# Fitting a Nanobody to a Bacterial PBS Lyase

The starting design is a 116-residue nanobody modelled against a bacterial PBS lyase, whose sequence here may represent a single domain.

Target sequence: MRNKKDTYISKEDFIKVIADFIEMGHIENIAAMFRQDKENYLLCGDLISDERYMVRIGMAVLFEELSRCNPHDLPLAIPSLRAKLRSETNYVRGDAATLLGIIGTDEAREPLKSLLNDPDRQVVEIVQDILSCP

Starting nanobody: EVQLVESGGGLVQAGGSLRLFCAASGFISDASIMAWLRQAPGKRREWVALIIGRDVIKYADSVKDRFTISRDNAKNTVSLQMNSLKPEDTAIYFCARLGVFGSNLWGQGTQVTVSS

A model of the two together, with the target as the first chain:
């Protein structure tokens, strides 16, 4: 039976739920969600934009876990992470770059070149470290 | 297509208890977030309880210590025990599997009315 349109939950509400579980430290459960539903990779840009430091750290842990278990799915996150390289917020740009570095493909690394001239010194250092590795 | 069906709603006096049940017609992955949500007239829909698997649980502050979510995988059900009910708990309660746009499942809802 189809649910009524007015009972649909928003993408924003779902992102908040995922971020809350990440903050609580339930990284393995979120990794399992990503393995079951690849559409979750589309949310990575929004997740790395969370103001809470523990959510952003948890995203790096999540990507490390996913890189071990499902490395060829990680590129699905590239479009949303790439979009965050132009964020007005410096830590969002840096953390998005870090996740793109974990993905490590040519497609993930190419947009990082524009951040070599970033106005924030820490963003430049992050990107230099990523691009100096083969 | 998996269907979710809620039951257990009704009219109850303030301070009373109700237990809601959510039955799924087919398999729901342990990796999925199952939820109870509620919507009062004129209000936006809000989460009251979330569960992943059997033991990763989060409650909204407004229901914490009064509501208990549980999941029985053998019976393919999720339950919500609601104690110490207040008039502000009056709402349509929905069981849902949460997902990204287009992958959500939710039931038709069950009315809970708490009289003062």
């Amino acid at each position: 039976m189809r649910n009524k349109k007015d009972t649909y939950i928003s993408k924003e509400d779902f992102i908040k739920v995922i971020a809350d579980f990440i903050e609580m430290g339930h990284i393995e459960n979120i990794a399992a969600m990503f393995r079951q539903d690849k559409e979750n990779y589309l949310l990575c840009g929004d997740l790395i934009s969370d103001e809470r430091y523990m959510v952003r750290i948890g995203m790096a842990v999540l990507f490390e876990e996913l890189s071990r278990c499902n490395p060829h799915d990680l590129p699905l996150a590239i479009p949303s992470l790439r979009a965050k390289l132009r964020s007005e917020t410096n830590y969002v740009r840096g953390d998005a770059a870090t996740l793109l570095g974990i993905i490590g493909t040519d497609e993930a690394r190419e947009p990082l070149k524009s951040l070599l001239n970033d106005p924030d010194r820490q963003v430049v250092e992050i990107v230099q470290d990523i691009l100096s590795c083969p | 297509e998996v269907q979710l069906v809620e039951s257990g709603g009704g009219l109850v006096q303030a301070g009373g208890s109700l237990r809601l049940f959510c039955a799924a017609s087919g398999f729901i992955s342990d990796a999925s977030i199952m939820a109870w949500l509620r919507q009062a007239p004129g209000k936006r829909r809000e989460w009251v309880a979330l569960i992943i698997g059997r033991d990763v649980i989060k409650y909204a502050d407004s229901v914490k210590d009064r509501f208990t979510i549980s999941r029985d995988n053998a019976k393919n059900t999720v339950s919500l025990q609601m104690n110490s009910l207040k008039p502000e708990d009056t709402a349509i309660y929905f069981c849902a599997r949460l997902g990204v746009f287009g992958s959500n499942l939710w039931g038709q809802g069950t009315q809970v009315t708490v009289s003062s």

All structures and binding outcomes below are computed predictions, with no experimental measurements behind them. Residues are numbered sequentially along each chain, not by an antibody scheme.

The nanobody lies across a largely helical surface. In CDR1, A31 meets target A32 and Q36, while I33 rests against target V17, F21 and M33. CDR2 gathers L50, I52, V56 and K58 around target F21. In CDR3, L98 and V100 share target F14, and F101 and N104 touch target Y8. Framework residues R45 and W106 add packing and hydrogen bonds near the target's N-terminus.

Each variant is built on the current lead, the best design so far, and compared with it. All substitutions are in the binder.

## 1. I33→A and S103→T

The binder with I33→A and S103→T should bind far less avidly than the starting design. No reliable pose emerges. Alanine cannot match isoleucine's reach toward target V17, F21 and M33, whereas binder S103 only grazes target D37 and E39. Lost hydrophobic packing is a plausible cause, although the two effects cannot be separated.

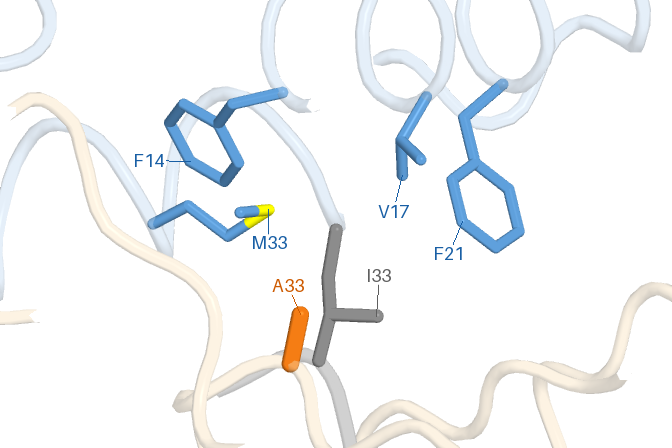
I33→A beside target F14, V17, F21 and M33, with the old side chain gray, the new one orange and target residues blue. In every panel, a dashed line is a polar contact in that particular model; the text goes by what most predictions agree on, which may be fewer bonds.

## 2. L98→E

According to the prediction, L98→E makes the binder worse at holding the target. This CDR3 leucine touches target I9 and F14; glutamate keeps only I9. The pose shifts, and binder L50 leaves target F21. A carboxylate probably pays too much to shed water beside these nonpolar residues.

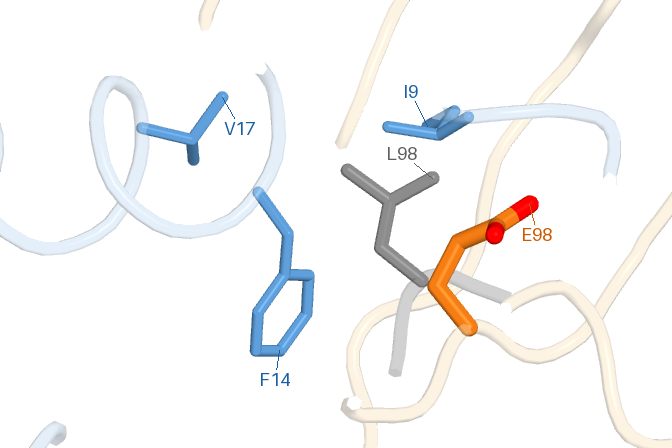
L98→E with target I9, F14 and V17.

## 3. A31→I, I52→V and S103→H

It seems from the model that the variant with A31→I, I52→V and S103→H binds far less strongly than the current lead. Its placement is uncertain. It adds bulk beside target A32 and Q36, trims the side chain facing target F21 and N29, and introduces a ring near target D37. Crowding, lost packing or both could be responsible.

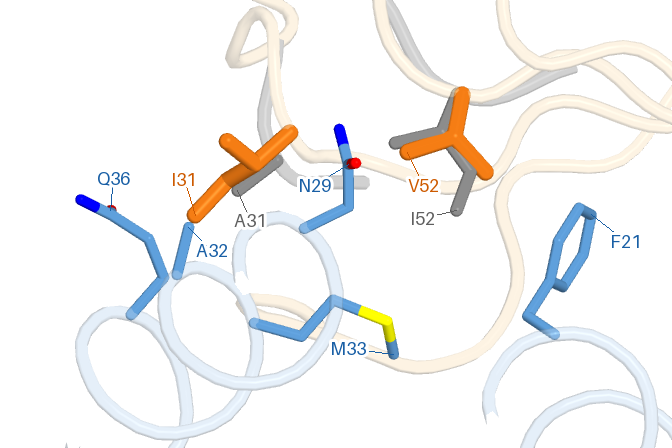
A31→I and I52→V, overlaid on the earlier pose, with target F21, N29, A32 and Q36.

## 4. I52→V and L98→F

With I52→V and L98→F, predicted affinity is greatly diminished versus the current lead. Both substitutions preserve hydrophobicity, yet the model finds no convincing complex. Shape may therefore matter: valine could fall short of target F21 and N29, while phenylalanine could crowd target I9 and F14.

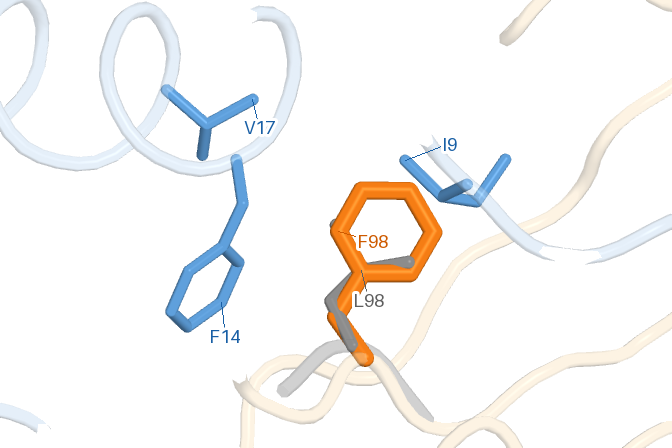
L98→F with target I9, F14 and V17.

## 5. V100→L

The computed verdict on V100→L is that binding holds about steady. Leucine meets the same target residues as valine, F14, E39 and L43, although binder R45 loses contacts with target T7 and Y8. This CDR3 site appears to accept an extra carbon without profiting from it. The starting design remains the current lead.

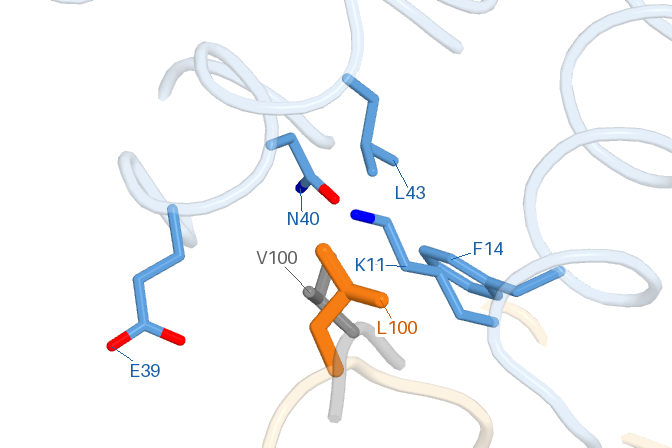
V100→L with target F14, E39 and L43.

## 6. I52→M and V56→P

The binder with I52→M and V56→P should bind much less avidly than the current lead. The original CDR2 residues both lean on target F21, and the variant has no dependable pose. Methionine is more flexible than isoleucine, and proline restricts the backbone, so either might disturb the fit around that ring.

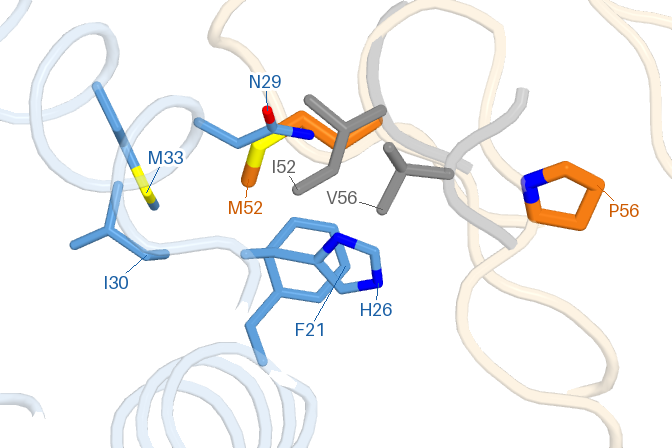
I52→M and V56→P with target F21, H26 and N29.

## 7. S32→Y

According to the prediction, S32→Y makes the binder better at holding the target. Serine makes no lasting contact from this CDR1 position, but tyrosine reaches target Q36. Binder I52 also gains target M33, while binder R45 loses a hydrogen bond to the backbone of target Y8. The broad ring probably helps by covering more of the glutamine side chain. This variant becomes the current lead.

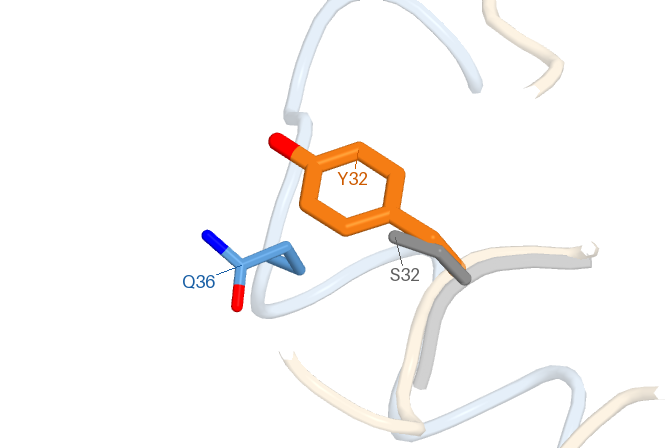
S32→Y with target Q36.

## 8. A31→L and I52→T

The modelled variant with A31→L and I52→T seems to bind far less strongly than the current lead. It cannot be placed with confidence. Leucine may be too large beside target A32 and Q36, and threonine brings a shorter, more polar side chain to target F21, N29 and M33. Either could account for the decline.

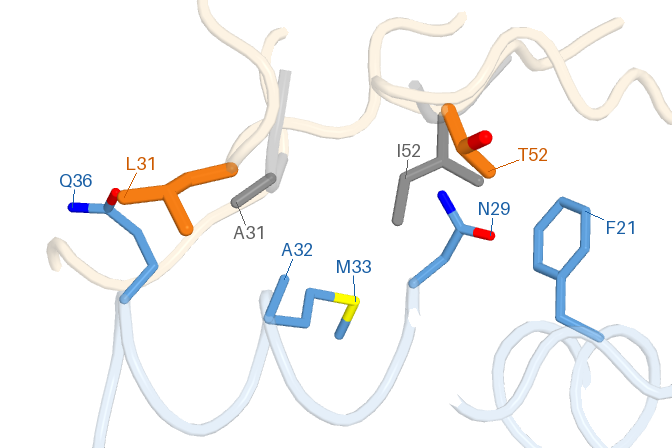
I52→T and A31→L, overlaid on the earlier pose, with target F21, N29, A32 and Q36.

## 9. I33→D and L98→A

With I33→D and L98→A, expected affinity falls far below that of the current lead. No trustworthy pose results. Aspartate puts a charge where isoleucine meets target F21 and M33, and alanine removes most of the side chain touching target I9 and F14. The pair likely undermines two hydrophobic patches at once.

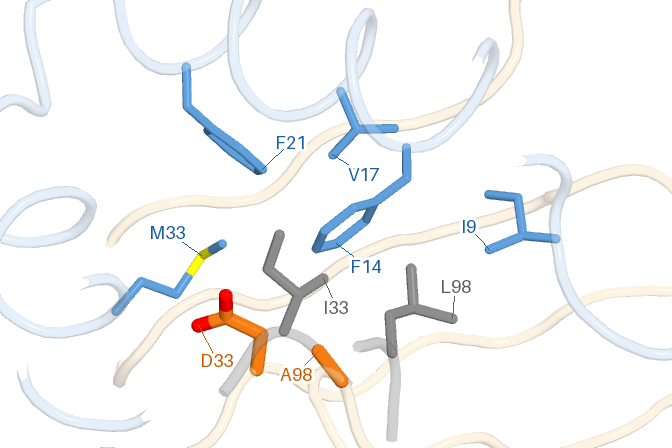
I33→D and L98→A, overlaid on the earlier pose, with target I9, F14, F21 and M33.

## 10. L50→I, V100→L and F101→M

For L50→I, V100→L and F101→M, the computed verdict is sharply worsened binding. The variant's pose is unresolved. In the current lead, L50 covers target V17 and F21, and F101 lies against target E39 and L42. Since V100→L alone is tolerated in variant 5, suspicion falls on the altered branching at 50, the missing ring at 101, or the combination.

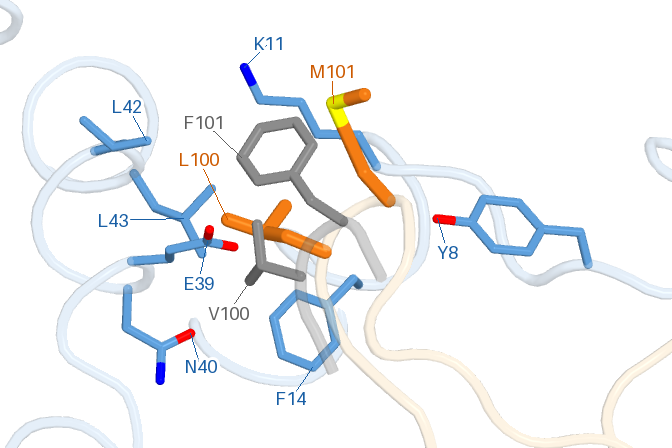
V100→L and F101→M with target Y8, F14, E39, L42 and L43.

## 11. S103→N

The binder with S103→N should bind less avidly than the current lead. Serine and asparagine both hydrogen-bond to target D37 from this CDR3 position, and binder F101 gains a contact with target K11. The contacts do not explain the decline.

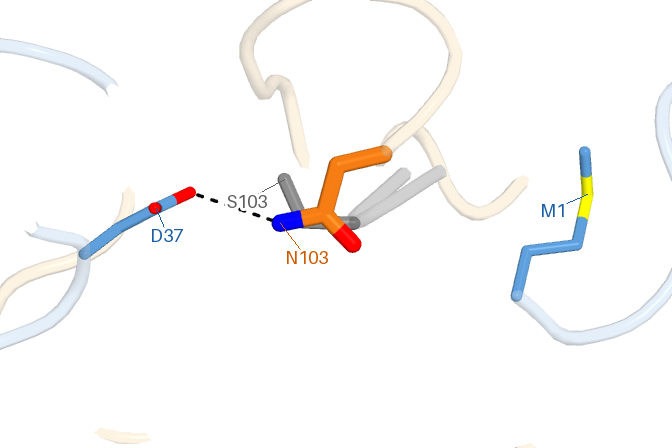
S103→N with target M1 and D37.

## 12. G99→R

According to the prediction, G99→R makes the binder far worse at holding the target. Glycine only brushes target F14, whereas arginine forms salt bridges with target D37 and E39. Other contacts rearrange, however: binder I33 and L50 both lose target F21, and binder I52 loses target N29. Accommodating arginine in CDR3 apparently costs more in packing than the charge pairs return.

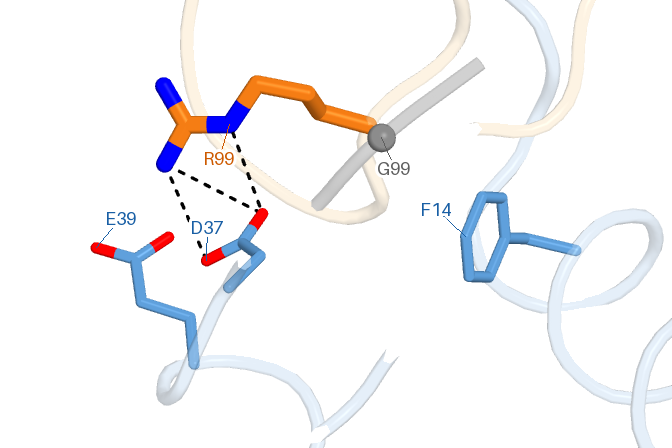
G99→R with target F14, D37 and E39.

## 13. I52→G

It seems from the model that the I52→G variant binds much less strongly than the current lead. Glycine removes the side chain that meets target F21, N29 and M33, and no credible pose remains. Here the effect belongs to position 52 alone, probably through lost packing and perhaps a looser CDR2.

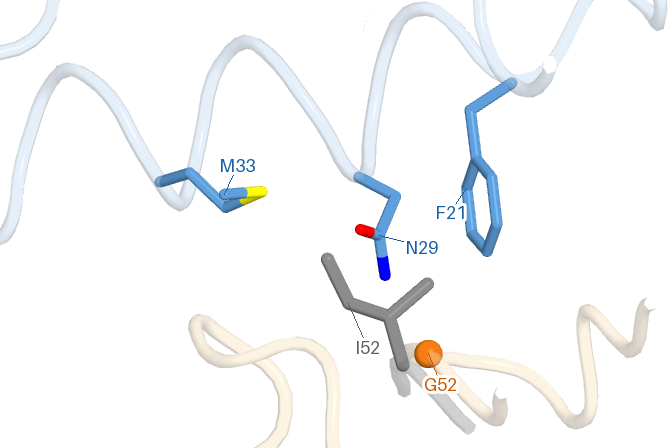
I52→G with target F21, N29 and M33.

## 14. I57→T and G102→P

With I57→T and G102→P, predicted affinity improves over the current lead. Position 57 in CDR2 skims target M24 before and after, and position 102 in CDR3 has no persistent contact either way. Elsewhere, binder S29 gains target Q36 and binder I33 gains target V17, while binder V100 loses target N40. The benefit looks indirect; proline may stiffen CDR3, but neither substitution is tested alone. Both are carried forward.

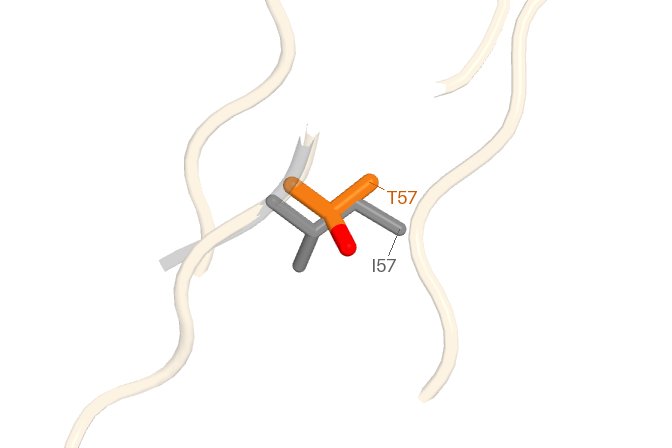
I57→T, with no target residue near enough to be drawn.

## 15. D30→E, S103→N and N104→Q

For D30→E, S103→N and N104→Q, the computed verdict is improved binding. In CDR3, N104 scarcely reaches target Y8, but the longer glutamine lies against it and hydrogen-bonds to the backbone of target I9. Binder R44 also gains a salt bridge with target D13. Position 30 in CDR1 still has no stable contact, and position 103 keeps its bond to target D37.

Because S103→N alone is unfavorable in variant 11, the glutamine is an attractive explanation, though an unproven one. All three substitutions enter the current lead.

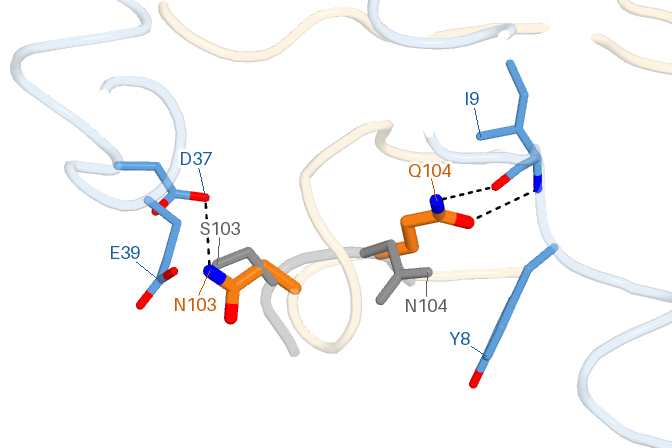
N104→Q and S103→N with target Y8, I9, D37 and E39.

## 16. V56→H

The binder with V56→H should bind about as avidly as the current lead. Histidine keeps valine's contact with target H26 but gives up target F21, and the salt bridge from binder R44 disappears. Binder V100 gains target N40. This CDR2 position appears to tolerate some polarity, but the current lead keeps valine.

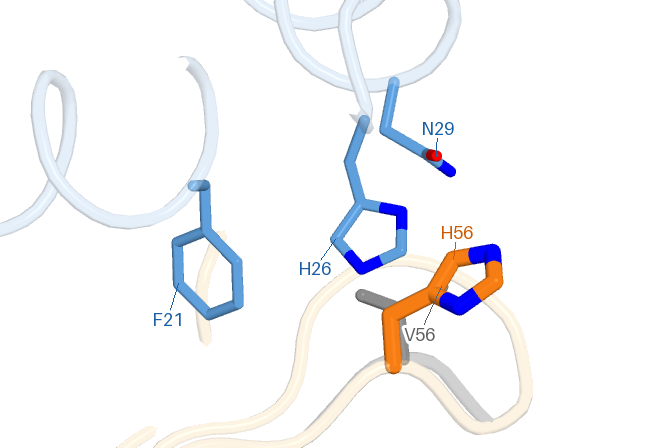
V56→H with target F21, H26 and N29.

## 17. Y32→W and I52→N

According to the prediction, Y32→W and I52→N together make the binder far worse at holding the target. Tryptophan touches target Q36 and D37, and asparagine still meets target F21 and N29. However, binder R44, W47 and K58 lose target D13, V17 and F21, respectively. A polar amide may be a poor partner for target F21 even while touching it, although the larger ring at 32 could also contribute.

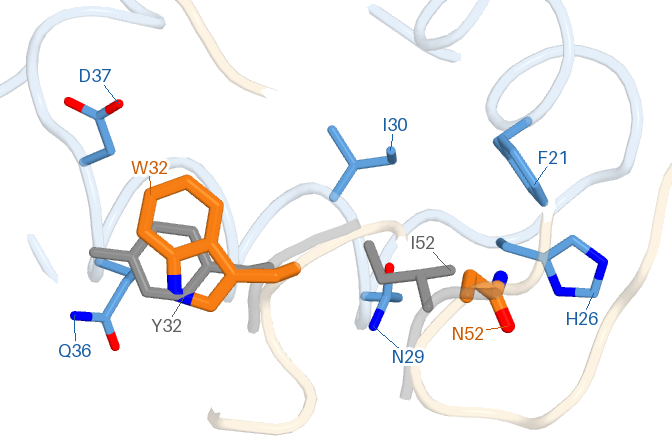
I52→N and Y32→W with target F21, N29, Q36 and D37.

## 18. A31→L, V56→L and K58→D

The modelled variant with A31→L, V56→L and K58→D seems to bind far less strongly than the current lead. It has no well-defined pose. Binder K58 lies against target D20 and F21, so aspartate there could repel D20 and sacrifice packing. The two leucines also add bulk at existing contacts, leaving the cause uncertain.

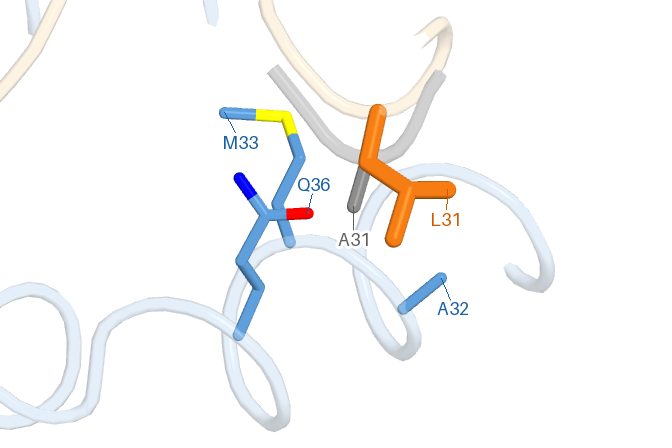
A31→L with target A32, M33 and Q36.

## The resulting design

The best design overall is variant 15, which is predicted to bind far better than the start and has a confidently modelled interface. It carries D30→E, S32→Y, I57→T, G102→P, S103→N and N104→Q.

Final sequence: EVQLVESGGGLVQAGGSLRLFCAASGFISEAYIMAWLRQAPGKRREWVALIIGRDVTKYADSVKDRFTISRDNAKNTVSLQMNSLKPEDTAIYFCARLGVFPNQLWGQGTQVTVSS

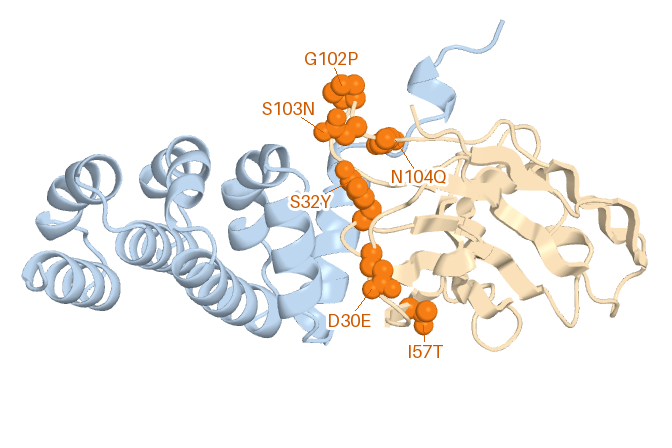
The whole final complex, with the target pale blue, the binder pale orange and side chains that differ from the start as orange spheres.

## What this target wants from a binder

The predictions favor closely fitted aliphatic side chains over the target's hydrophobic surface of I9, F14, V17, F21 and M33. Binder I33, L50, I52, L98 and V100 supply them. The evidence is most direct for I52 and L98, where single substitutions lower predicted binding. Leucine at 100 and histidine at 56 are tolerated without benefit.

Around that center, the predictions favor extra reach. Tyrosine at binder position 32, against target Q36, is the one gain shown in isolation. Glutamine at 104, against target Y8 and I9, belongs to a favorable combination, as do threonine at 57 and proline at 102. The favored design also has a hydrogen bond from binder 103 to target D37, lysine at 58 beside target D20, and framework contacts from R44, R45, W47 and W106.

The predictions argue against acidic residues on the hydrophobic surface, shortened or polar side chains at 52, and arginine at 99, despite its salt bridges. Larger residues at 31 deserve caution, though they appear only alongside other substitutions. On this target, a new contact is most likely to help when it leaves the packing around target F14 and F21 intact.